A minibinder for a bleomycin resistance family protein

The starting design is a 64-residue minibinder that lays a short strand along a strand of its target, a bleomycin resistance family protein from Pseudomonadota. Its first helix lies across neighbouring target side chains, many of them aromatic, and its second helix touches the same patch.

Target: MGRWYTRPMMFVTDVDAAAAFYVDRLGFAEAWMFRDDAGRKFVSQVDRDDSEIILSGQWPDKVGKGMLFIELTAPDWQALPAALEARDVAFRWGWWGYRTLIVADPDGNELYFPDPEDPGGGPA

Starting design: SKIEIEVPPEAKFSLLSYVRFQMQVSEADMLKGILQGLKKISGGDPDYEEVIREVEARIRELEQ

Structure prediction before any mutation:
Amino acid sequence: MGRWYTRPMMFVTDVDAAAAFYVDRLGFAEAWMFRDDAGRKFVSQVDRDDSEIILSGQWPDKVGKGMLFIELTAPDWQALPAALEARDVAFRWGWWGYRTLIVADPDGNELYFPDPEDPGGGPA
Amino acid sequence: SKIEIEVPPEAKFSLLSYVRFQMQVSEADMLKGILQGLKKISGGDPDYEEVIREVEARIRELEQ
């Protein structure tokens, strides 16, 4: 009851397409969603382990400006490039004192995966 | 407008907490759509019914 709990919101133009990307390309699972009169999703939550992300199409001025750090165990991080390549997901590397793998979603929101074994200060 | 909500039983509280967020940021017309969607999936569940009453109260507040 007294613990803080957060769920980041990432803003997108097409929630159906964004949810499919997180689910099919990044291995998330869709937890819940709202559809409008036309049957189109306008908000959805996607989950993977402790990462719970709300994808919202309700704020067009915020689209594509999200950035989130996702910390993985060393085995998961080491396996990530091959998993992304197998699913045809582009990624790039960050270079500011330790290695970080960066994935952009279809709207330009960025997911940062820091190397957990970086001796310069990465997580244990 | 009509809003359809899809939620498995294990995600009930995740959804309901998001509805409470919507009460703080949405206009009355959006909340009316959400209310209709909640009523369709509630099935008499007291957790849903509690949030439904909160949404109804918020709508009344916004329309004063």
């Amino acid at each position: 009851m007294g613990r803080w709990y957060t769920r980041p919101m990432m803003f997108v133009t097409d929630v159906d397409a964004a949810a499919a990307f997180y689910v099919d390309r990044l291995g998330f699972a869709e937890a819940w969603m709202f559809r409008d009169d036309a049957g189109r999703k306008f908000v959805s939550q996607v989950d993977r382990d402790d990462s719970e992300i709300i994808l919202s199409g309700q704020w067009p001025d915020k689209v594509g400006k999200g950035m989130l750090f996702i910390e993985l165990t060393a085995p998961d991080w080491q396996a990530l490039p091959a998993a992304l390549e197998a699913r045809d997901v582009a990624f790039r590397w960050g270079w500011w004192g330790y290695r970080t793998l960066i994935v952009a979603d279809p709207d330009g929101n960025e997911l940062y995966f820091p190397d957990p074994e970086d001796p310069g200060g990465g997580p244990a | 407008s009509k809003i359809e909500i899809e939620v498995p039983p294990e995600a009930k509280f995740s959804l309901l907490s998001y509805v409470r967020f919507q009460m703080q940021v949405s206009e009355a017309d959006m909340l009316k759509g959400i209310l209709q969607g909640l009523k369709k999936i509630s099935g008499g569940d007291p957790d849903y019914e509690e949030v439904i009453r909160e949404v109804e109260a918020r709508i009344r507040e916004l329309e004063q």

All structures here are computed, and every verdict on binding rests on a prediction about the interface, with nothing measured. Each variant is made from and compared with the working design, the best one so far.

1. The binder's Ile3 packs against the target's Phe34 and Phe42. What does I3T do? Prediction: computed binding drops sharply, and the binder has no reliable placement. Threonine is branched like isoleucine but smaller and polar, so it probably covers these rings poorly.

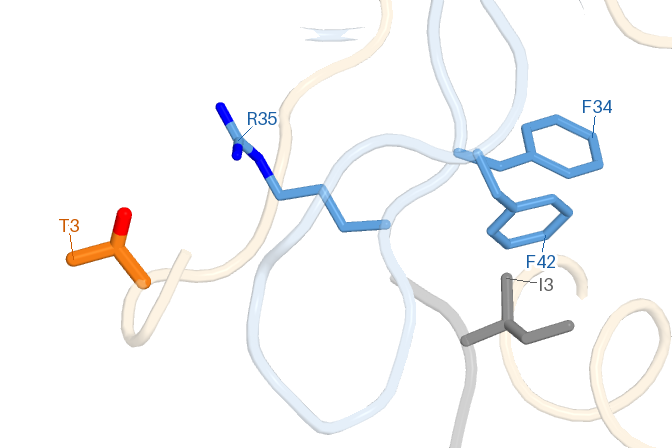
I3T overlaid on the earlier pose near target Phe34, Arg35 and Phe42, with the old side chain gray, the new one orange and target residues blue. In every panel, a dashed line is a polar contact in that particular model; the text counts only contacts that most of the models share.

2. Ile5, on the binder's strand, also rests on target Phe34. How does its isomer fare in I5L? Prediction: the substitution greatly weakens binding and leaves the pose uncertain. Greasiness alone seems insufficient: isoleucine branches nearer the backbone, which favors a strand and may fit the ring better.

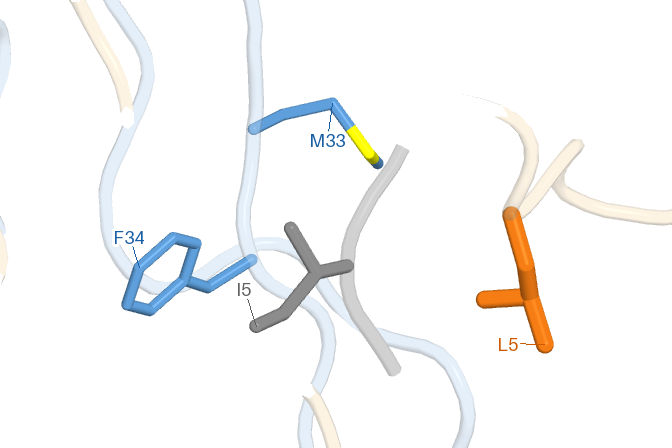
I5L overlaid on the earlier pose, with target Met33 and Phe34.

3. In the binder's first helix, Leu15 lies against target Trp32 and Phe34. What follows from L15Y? Prediction: computed binding falls steeply, with no dependable pose. A rigid aromatic ring may be too bulky for the space leucine fills.

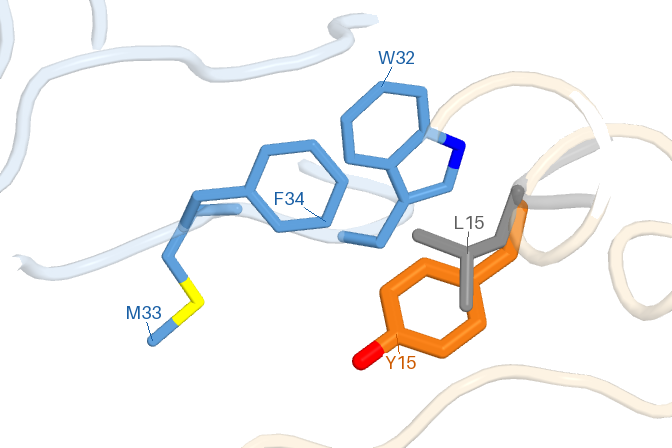
L15Y with target Trp32, Met33 and Phe34.

4. The binder's Glu6 shares a backbone hydrogen bond with target Met33, packs against it, and forms a salt bridge with target Arg35. What about E6L? Prediction: binding is much weaker. Leu6 still touches Met33, but both the salt bridge and the backbone bond disappear, suggesting that hydrophobic contact cannot make up for disturbed strand pairing.

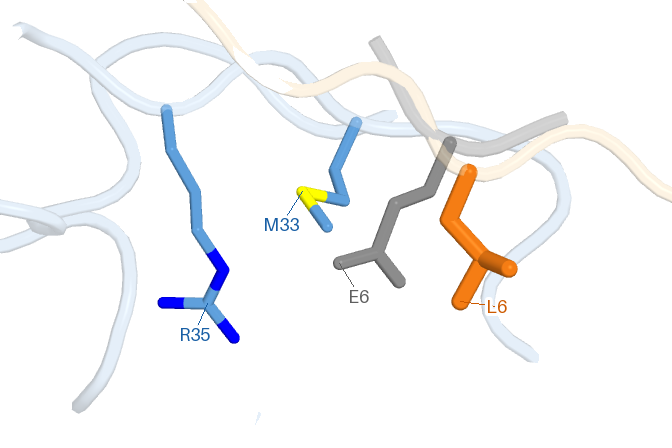
E6L with target Met33 and Arg35.

5. Gln22, in the binder's first helix, hydrogen-bonds to target Gln58. What happens with Q22M? Prediction: computed binding goes up, and this becomes the working design. Met22 only grazes target Phe42 and Gln58, while binder Tyr18 loses its hydrogen bond to Gln58 and binder Ala11 leaves target Ala31. A flexible nonpolar chain may suit this spot, but the contacts do not explain the gain.

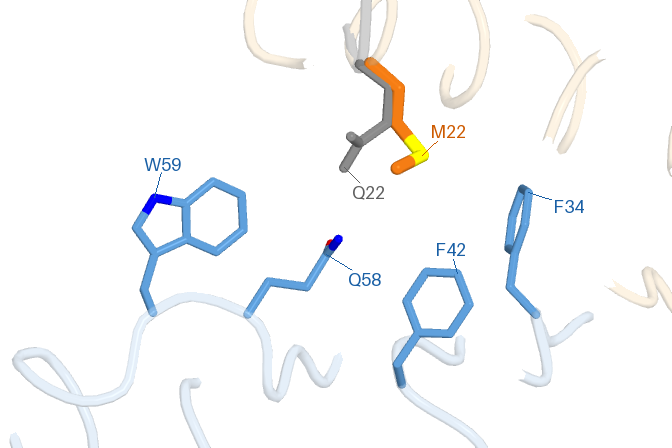
Q22M with target Phe34, Phe42, Gln58 and Trp59.

6. The binder's Met22 now just brushes target Phe42 and Gln58. Where does M22I lead? Prediction: it weakens binding greatly, and no clear pose emerges. Isoleucine's branch next to the backbone may sit less well in this helix than the unbranched stems of methionine and glutamine.

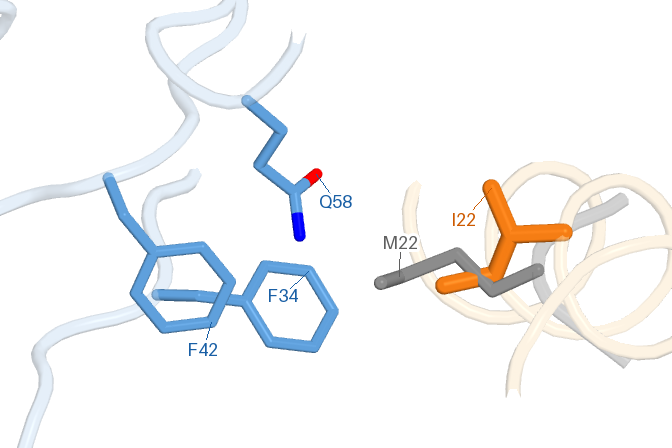
M22I overlaid on the earlier pose, with target Phe34, Phe42 and Gln58.

7. M22R+E49Q replaces that same lightly touching methionine, along with Glu49, which lies in the binder's third helix and has no steady target contact. How does the pair do? Prediction: computed binding goes far down. Yet Arg22 hydrogen-bonds to target Gln58, binder Ala11 returns to target Ala31, and Gln49 makes no lasting contact. A charge near the aromatic patch could be costly, though neither substitution is tested alone.

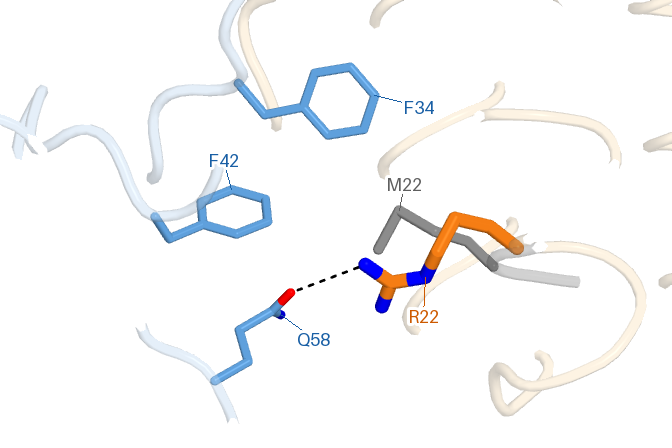
M22R with target Phe34, Phe42 and Gln58.

8. E6G removes the binder side chain that touches target Met33 and Arg35. What is the effect? Prediction: binding weakens. Gly6 keeps the backbone bond to Met33 and binder Ala11 regains target Ala31, but the packing on Met33 and the salt bridge are gone. The surviving backbone bond may be why the loss is milder than with leucine.

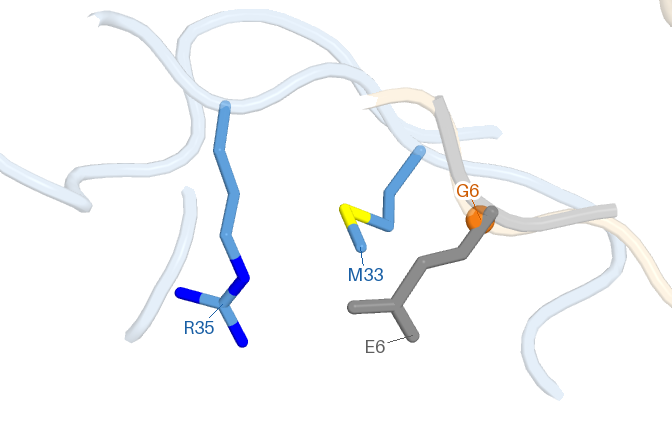
E6G with target Met33 and Arg35.

9. The binder's Ile3 covers target Phe34 and Phe42, while its Glu4 pairs backbone to backbone with target Arg35. What comes of I3Q+E4N? Prediction: there is a large fall in computed binding, and the binder finds no convincing position. A polar residue at position 3 is a plausible cause, as with I3T, but asparagine is also a poor strand former and may contribute.

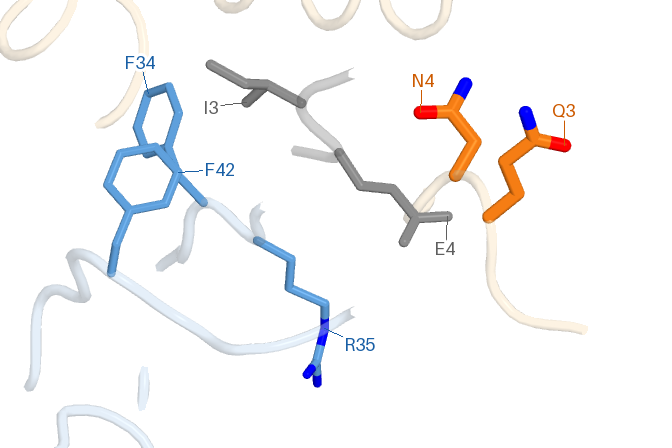
I3Q+E4N overlaid on the earlier pose, with target Phe34, Arg35 and Phe42.

10. The binder's Ser14 hydrogen-bonds to target Arg7, Trp32 and Gln45, and also has a backbone-mediated bond to Arg7. How does S14L compare? Prediction: binding is far weaker, and the pose cannot be trusted. Leucine has no hydroxyl to offer this polar network and probably crowds it too.

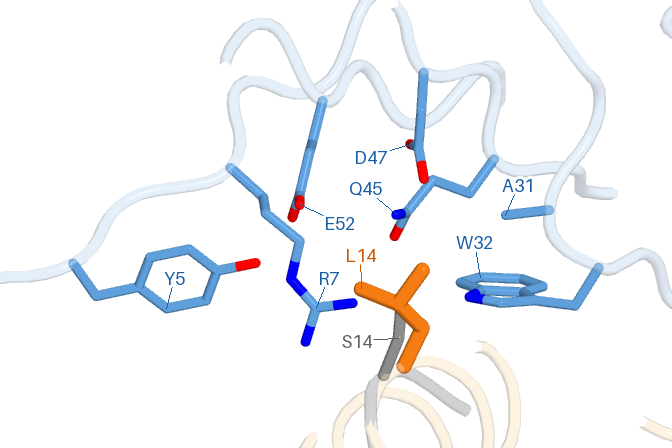
S14L overlaid on the earlier pose, with target Tyr5, Arg7, Ala31, Trp32, Gln45, Asp47 and Glu52.

11. E4T+E27D changes binder Glu4, whose backbone pairs with target Arg35, and Glu27, a binder loop residue with no steady target contact. What results? Prediction: the pair strengthens binding and joins Met22 in the working design. Thr4 keeps the backbone bond, Asp27 has no lasting contact, and binder Ala11 again packs on target Ala31. Threonine may steady the strand, or aspartate the loop; the credit cannot be divided.

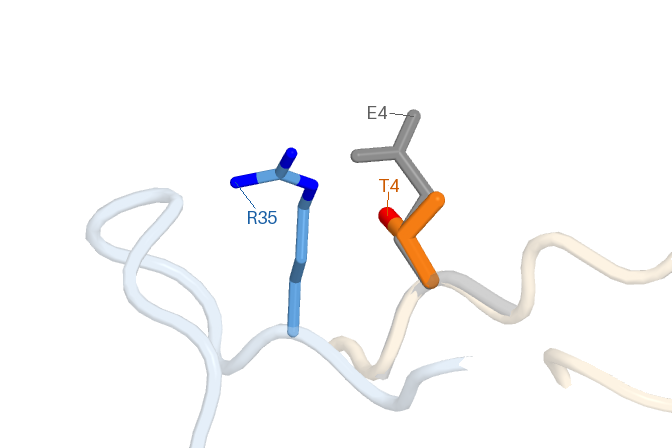
E4T with target Arg35.

12. With Thr4 beside it, the binder's Ile3 still lies on target Phe34 and Phe42. What does I3T do in this setting? Prediction: computed binding again plunges, with no reliable pose. The apparent need for a hydrophobic side chain here survives the changes made elsewhere.

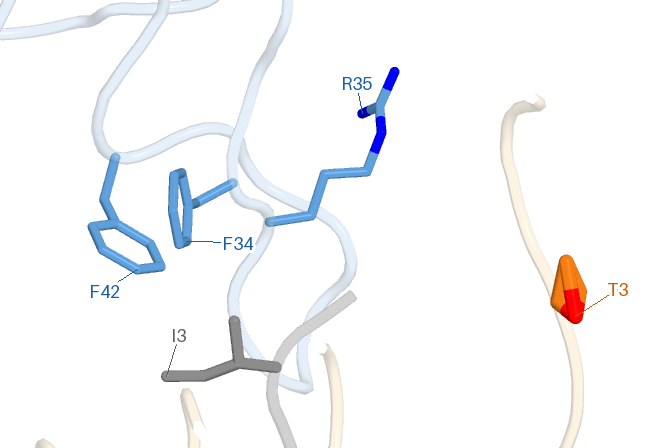
I3T overlaid on the earlier pose, with target Phe34, Arg35 and Phe42.

13. L15W puts the largest ring system where binder Leu15 meets target Trp32 and Phe34. How does it fare? Prediction: it weakens binding severely. Trp15 reaches both rings, but binder Val7 loses target Trp32 and binder Ala11 loses target Ala31. As with tyrosine, excess bulk is the likely trouble, here seemingly pushing neighbours off the target.

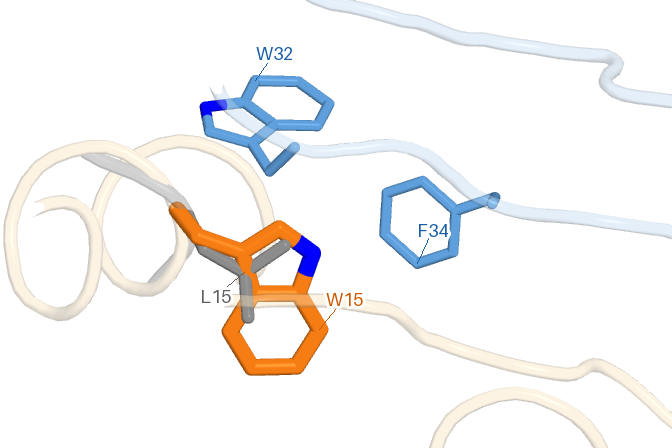
L15W with target Trp32 and Phe34.

14. Pro8, in the loop just past the binder's strand, makes only faint contact with target Ala31. What does P8K bring? Prediction: computed binding rises, and Lys8 enters the working design. It packs on Ala31 and forms a backbone hydrogen bond with it, although binder Glu6 loses its salt bridge to target Arg35. Proline has no backbone NH to donate, so replacing it probably lets the strand pairing run further.

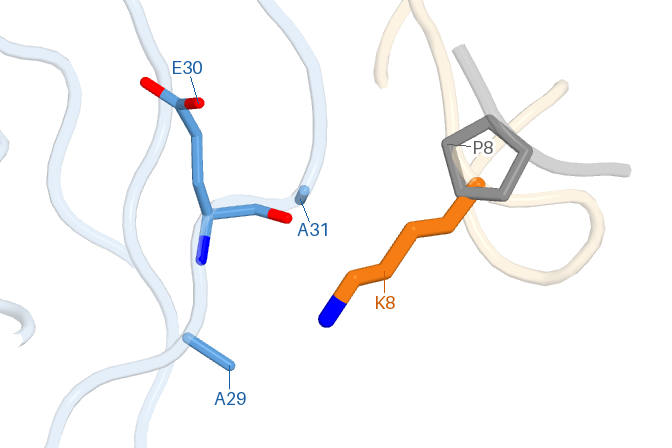
P8K with target Ala29, Glu30 and Ala31.

15. The binder's Glu6 now holds only target Met33, through its backbone and by packing. What if E6D shortens it? Prediction: binding is essentially unchanged, so Glu6 stays. Asp6 keeps both interactions, and with the salt bridge already gone, the extra length seems to matter little.

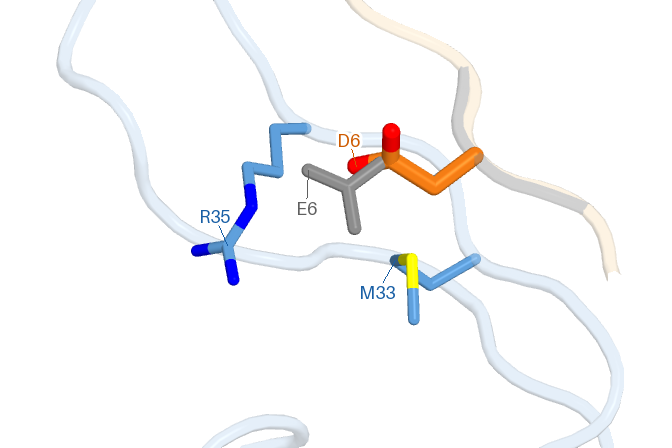
E6D with target Met33 and Arg35.

16. The binder's Thr4 meets target Arg35 backbone to backbone. What does T4Q change? Prediction: computed binding holds about level, and Thr4 is retained. Gln4 keeps the backbone bond and adds packing against Arg35 to no clear benefit, suggesting that this position works mainly through its backbone.

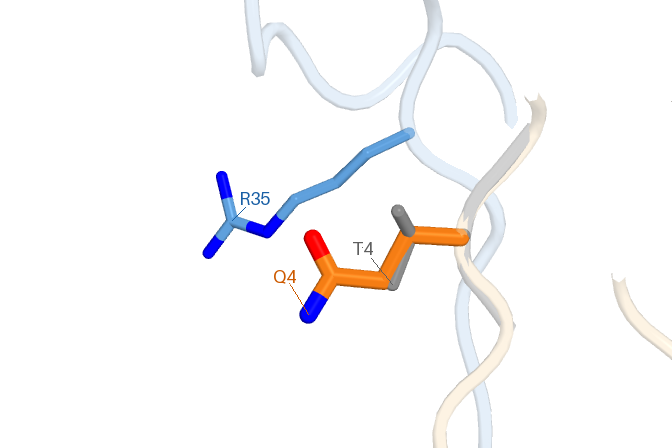
T4Q with target Arg35.

The best design overall carries E4T+P8K+Q22M+E27D. It is predicted to bind far more strongly than the starting design, and its interface is modelled with confidence.

Final design: SKITIEVKPEAKFSLLSYVRFMMQVSDADMLKGILQGLKKISGGDPDYEEVIREVEARIRELEQ

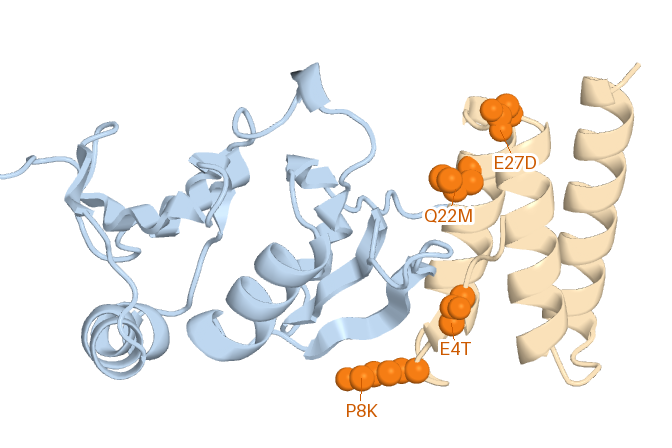
The final complex, with the target pale blue, the binder pale orange and side chains that differ from the start as orange spheres.

What does this target want from a binder? The predictions favor continuous backbone pairing, with binder positions 2, 4, 6 and 8 meeting target Asp37, Arg35, Met33 and Ala31. Threonine or glutamine serves at 4, an acidic residue does better than leucine or glycine at 6, and lysine does better than proline at 8.

Against target Trp32, Phe34 and Phe42, they favor aliphatic side chains of the right shape: isoleucine at binder positions 3 and 5, and leucine at 15. Position 14 is best left as a small serine that can bond to target Arg7, Trp32 and Gln45, and methionine is the preferred residue tried at 22. The binder's Val7, Ala11, Ser17, Tyr18, Phe21, Val25, Met30 and Ile34 complete the modelled interface, but are never varied.

The predictions argue against polar residues at 3, leucine at 5 or 14, bulky rings at 15, and isoleucine or possibly arginine at 22.